# Reading a nanobody interface with a PTS EIIA type-4 protein

The target is a PTS EIIA type-4 domain-containing protein from a candidate phylum of bacteria, and the sequence may cover just one domain. Its binding site spans strands, loops and helices rich in acidic residues.

Target sequence: MIYGIFTGHSNFALNAVESVEKIIGVQDNYSIVSNKELSSEDIFKTFQDILTENVKELHVFIFIDFYGSSISLPSMRIKQMYDSKVTLVFGYNMPMLLDFFIHRDKKNPLELQSKLIEVGRMGIR

Starting nanobody: QLQLVESGGGLVQAGGSMRLSCAASRNIYGYGRGWHRQAPGKQRELVAKIILDRTDYADSVKGRFTISRDNTKNTVYLQMNSLKVEDTAVYYCAAWANSIEQMIWGQGTQVTVSS

Every structure and binding outcome here is computed; none is measured. Numbering runs sequentially along each chain rather than following an antibody scheme. Each design is built from and compared with the current lead, initially the starting nanobody.

## Design 1: R26F

What happens when Arg26 in the binder's CDR1 becomes phenylalanine?

Prediction: R26F is predicted to impair binding. Arginine forms salt bridges with target Glu18 and Glu21 and a hydrogen bond with target Tyr30. The variant has no reliable pose, but a nonpolar ring cannot supply those bonds, which probably explains the loss.

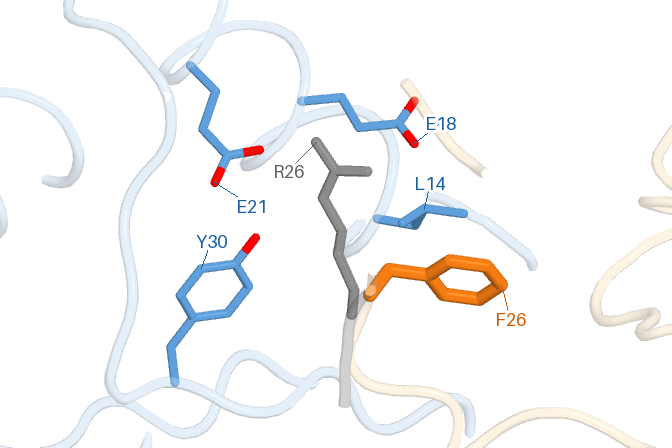
R26F overlaid on the lead's pose near target Glu18, Glu21 and Tyr30, with the old side chain gray, the new orange and target residues blue. Throughout, dashed lines are the polar contacts of just the one model drawn; the description keeps to bonds found in a majority of the models.

## Design 2: A97L

How does a larger side chain, leucine, fare in place of CDR3's Ala97?

Prediction: Predicted affinity decreases. Alanine rests against target Ser10, where leucine may be too bulky, although the variant cannot be placed confidently enough to tell.

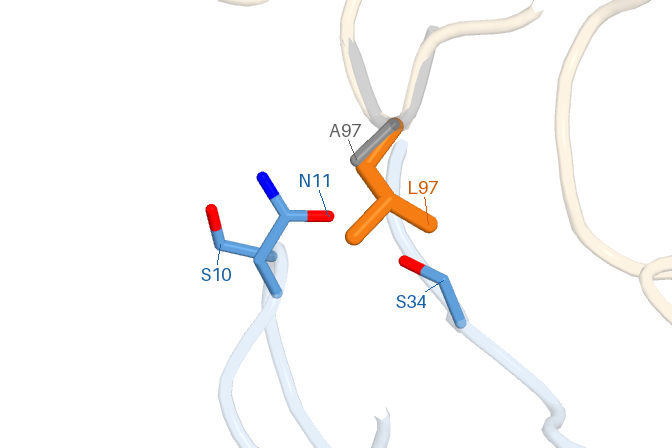
A97L overlaid on the lead's pose, beside target Ser10, Asn11 and Ser34.

## Design 3: R26K

And if Arg26 becomes lysine?

Prediction: Predicted affinity increases greatly, and R26K becomes the current lead. Lysine keeps the salt bridge to target Glu21 and the hydrogen bond to Tyr30. It loses the Glu18 salt bridge and packs against target Leu14 and Glu18, where arginine lies against Glu18 and Tyr30. Positive charge seems to suit this acidic patch, and the slimmer lysine may fit it better.

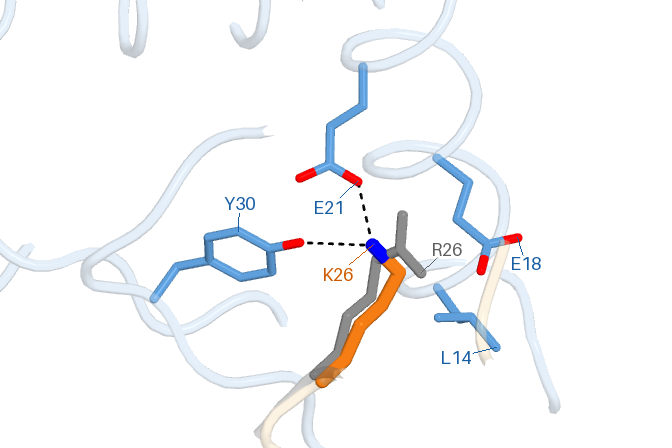
R26K with target Leu14, Glu18, Glu21 and Tyr30.

## Design 4: R54Y

What follows from exchanging Arg54 in CDR2 for tyrosine?

Prediction: The substitution is predicted to impair binding severely. Arginine pairs with target Asp42, a salt bridge that neutral tyrosine cannot form. That is the likely cost, though no dependable pose shows it.

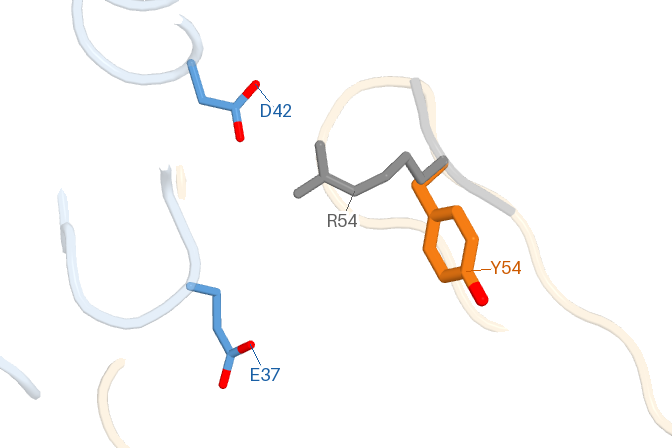
R54Y superimposed on the lead's pose, near target Glu37 and Asp42.

## Design 5: M103A

Suppose CDR3's Met103 is trimmed to alanine: what then?

Prediction: M103A is predicted to improve binding and is carried forward. Neither residue touches the target consistently, so the contacts do not explain the gain.

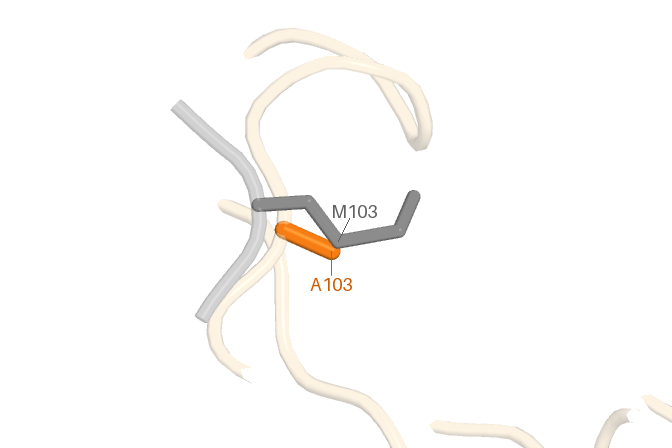
M103A, with no target residue close enough to draw.

## Design 6: Y31H

What does swapping one ring for another, histidine for Tyr31, do in CDR1?

Prediction: Predicted affinity decreases sharply. Tyrosine hydrogen-bonds to target Asn11 and leans on Ser34. The variant's placement is uncertain, but histidine may be too short to do both.

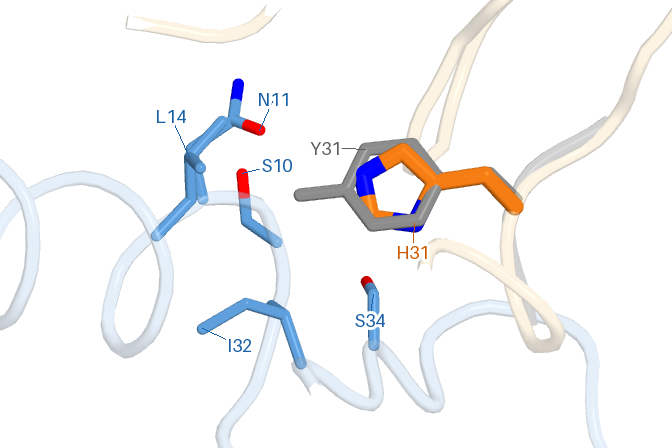
Y31H laid onto the lead's pose, near target Asn11 and Ser34.

## Design 7: N98D

What if Asn98 in CDR3 becomes aspartate, similar in shape but negatively charged?

Prediction: With N98D, predicted affinity increases, giving a new lead. Both residues hydrogen-bond to target Ser10, and aspartate also packs against it. A charged carboxylate may be a better partner for the serine.

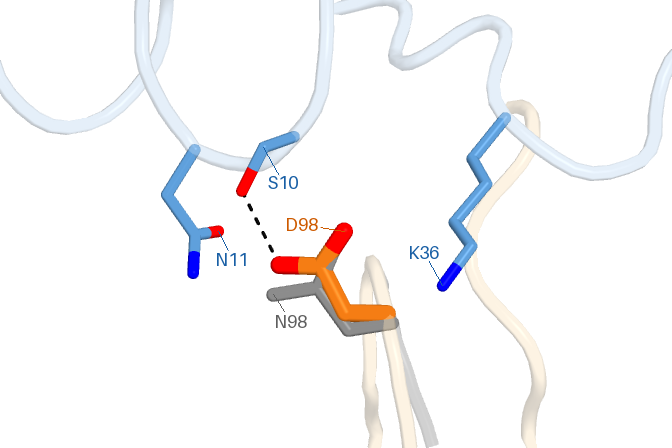
N98D with target Ser10, Asn11 and Lys36.

## Design 8: D98Y

How does tyrosine compare with this aspartate?

Prediction: D98Y is predicted to impair binding greatly. Tyrosine still touches target Ser10, but the hydrogen bond disappears, perhaps because its hydroxyl lies too far from the backbone.

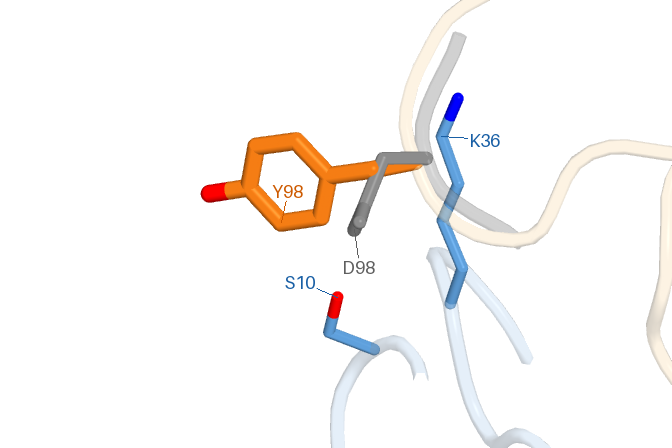
D98Y with target Ser10 and Lys36.

## Design 9: D98L

What about leucine, which branches like Asp98 but is nonpolar?

Prediction: Predicted affinity again decreases steeply. Leucine retains contact with target Ser10, yet its side chain cannot hydrogen-bond. Shape alone appears insufficient.

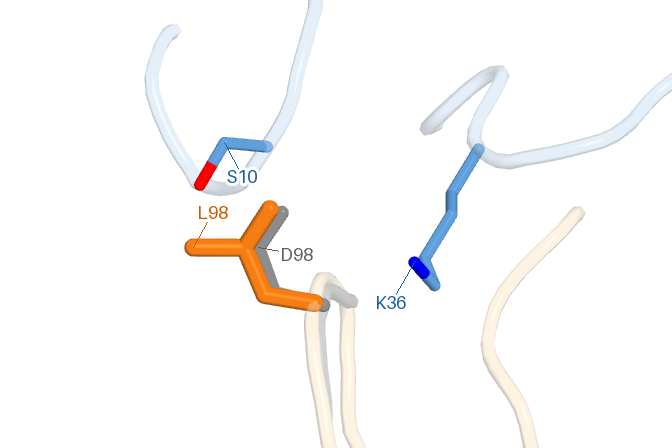
D98L beside target Ser10 and Lys36.

## Design 10: A97G

What happens when Ala97 gives up its methyl group to become glycine?

Prediction: A large decrease in predicted affinity follows. Packing against target Ser10 gives way to a backbone hydrogen bond with Ser34. Binder Tyr29 loses its hydrogen bonds to target Ser34 and Asn54 and its contact with Val33, while gaining a bond to Glu53; binder Tyr31 newly touches target Ile32. Taken with A97L, this suggests that alanine is about the size needed to seat the interface.

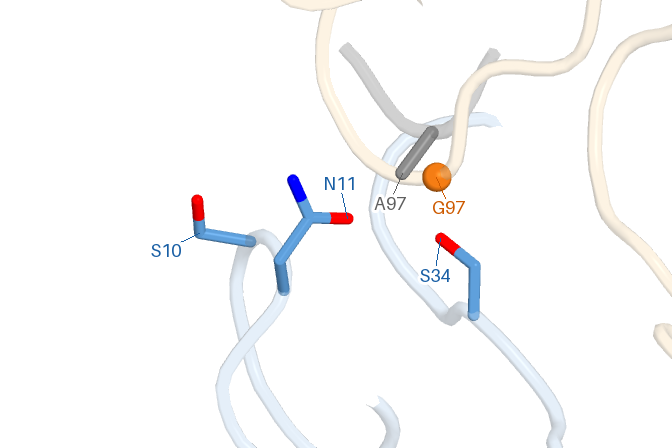
A97G with target Ser10, Asn11 and Ser34.

## Design 11: D98V

How does compact, branched valine do in place of Asp98?

Prediction: D98V is predicted to impair binding markedly. Valine touches target Ser10 without aspartate's hydrogen bond. Binder Ala97 also loses contact with Ser10, and binder Tyr29 with target Val33, so the disturbance seems to spread.

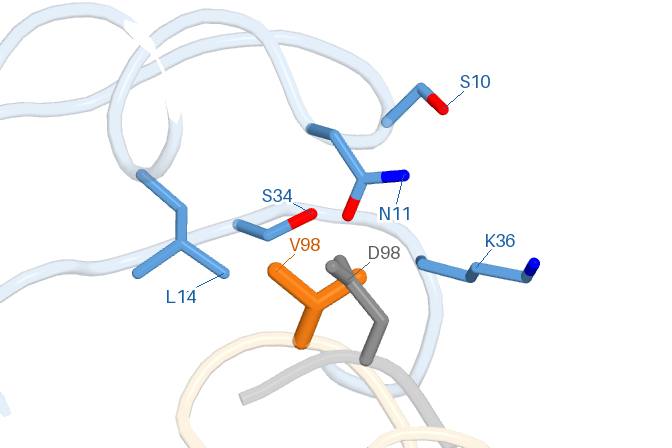
D98V, with the old binder laid onto the new pose, near target Ser10 and Lys36.

## Design 12: D98P

And proline for Asp98?

Prediction: Predicted affinity decreases greatly, and no trustworthy pose emerges. Proline's side chain cannot replace the hydrogen bond to target Ser10, and its ring may also distort CDR3.

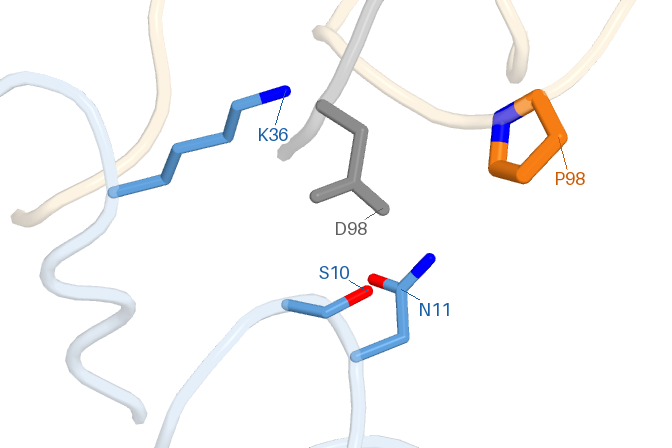
D98P overlaid on the lead's pose, near target Ser10, Asn11 and Lys36.

## Design 13: G30N

What comes of replacing Gly30 in CDR1 with asparagine?

Prediction: G30N is predicted to impair binding. Glycine only grazes target Ser34 and Leu38, whereas asparagine packs against Val33 and Leu38 and hydrogen-bonds to the Ser34 backbone. However, binder Tyr29 loses its own backbone bond to Ser34 and its packing against target Ser31 and Val33. The new contacts apparently cost the neighbor more than they contribute.

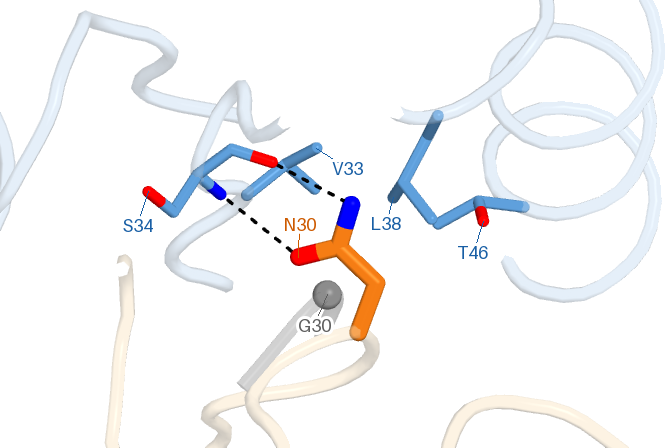
G30N with target Val33, Ser34, Leu38 and Thr46.

## Design 14: G32Y and L52R

What if CDR1's Gly32 becomes tyrosine while CDR2's Leu52 becomes arginine?

Prediction: Together they increase predicted affinity, and both enter the current lead. Gly32 has no stable contact, while Tyr32 lies against target Glu37. Arg52 keeps leucine's packing with target Leu38 and Asp42, adding contact with Lys45, a hydrogen bond to Thr46 and a salt bridge to Asp49. Binder Ile51 also gains contact with Leu38. A long, positive side chain plausibly suits this acidic helix, but neither substitution is tested alone, so the credit cannot be divided.

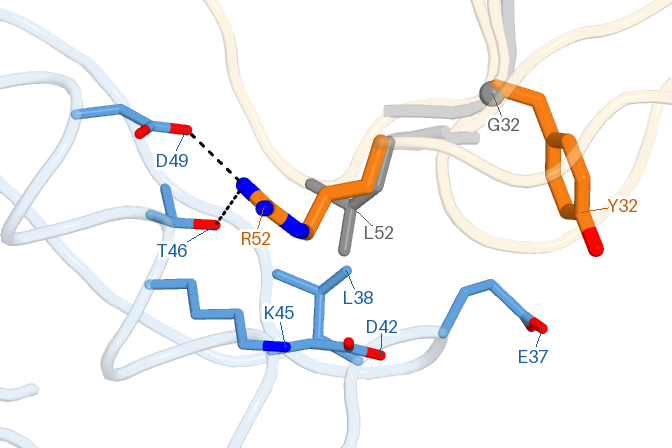
G32Y and L52R with target Glu37, Leu38, Asp42, Lys45, Thr46 and Asp49.

## Design 15: Y29V

How does the smaller valine compare with Tyr29 in CDR1?

Prediction: Y29V decreases predicted affinity. The backbone hydrogen bonds to target Ile32 and Ser34 survive, as does contact with Thr46. Gone are the packing against target Ser31, Val33 and Ile50 and the hydrogen bond to Asn54, presumably beyond valine's reach. Binder Asn27 also switches a hydrogen bond from target Tyr30 to Ser31, and binder Ile51 loses contact with target Leu38.

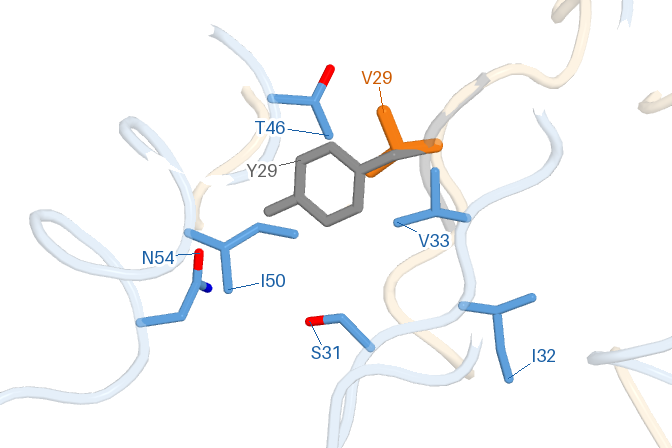
Y29V with target Ser31, Val33, Thr46, Ile50 and Asn54.

## Design 16: Y31D

What does aspartate do in place of Tyr31?

Prediction: It is predicted to impair binding severely, leaving no convincing pose. Like histidine, aspartate may be too short to reproduce tyrosine's hydrogen bond to target Asn11 and its packing against Ser34.

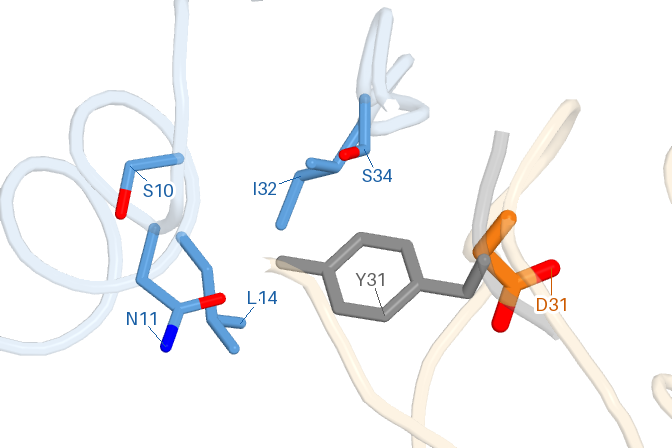
Y31D superimposed on the lead's pose, near target Asn11 and Ser34.

## What does this target want from a binder?

The best of the series is design 14, which carries R26K, G32Y, L52R, N98D and M103A. Its predicted affinity is far above the starting nanobody's, and its interface is modelled with confidence.

Final nanobody: QLQLVESGGGLVQAGGSMRLSCAASKNIYGYYRGWHRQAPGKQRELVAKIIRDRTDYADSVKGRFTISRDNTKNTVYLQMNSLKVEDTAVYYCAAWADSIEQAIWGQGTQVTVSS

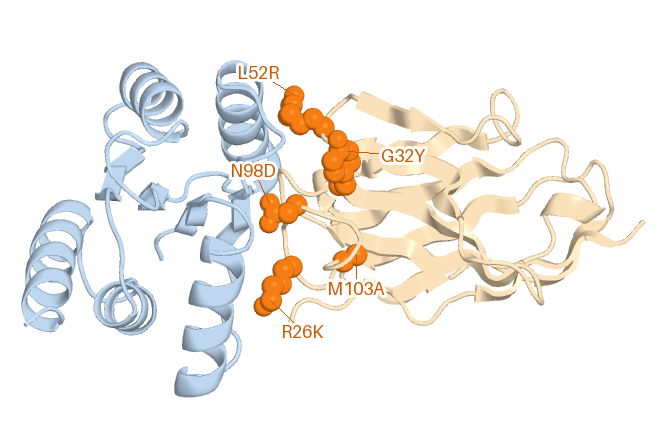
The final complex, with the target pale blue, the binder pale orange and side chains that differ from the start as orange spheres.

The predictions favor a CDR1 that pairs backbone to backbone with target Ile32 and Ser34, through binder Asn27 and Tyr29. They prefer tyrosines at 29 and 31, each combining packing with a hydrogen bond, and glycine between them.

Facing the acidic helices, they favor positive charges: binder Lys26 for target Glu21, Arg54 for Asp42, and Arg52 for Asp49, the last supported only together with binder Tyr32. Beside target Ser10, they favor alanine at binder position 97 and a short hydrogen-bonding residue at 98, aspartate ahead of asparagine. Alanine is preferred to methionine at 103, for reasons the contacts do not reveal.

The predictions argue against neutral aromatic rings at 26 and 54, shorter replacements for Tyr29 or Tyr31, enlarging or removing the side chain at 97, and giving up the hydrogen bond at 98. They also disfavor contacts added at the expense of CDR1's backbone pairing.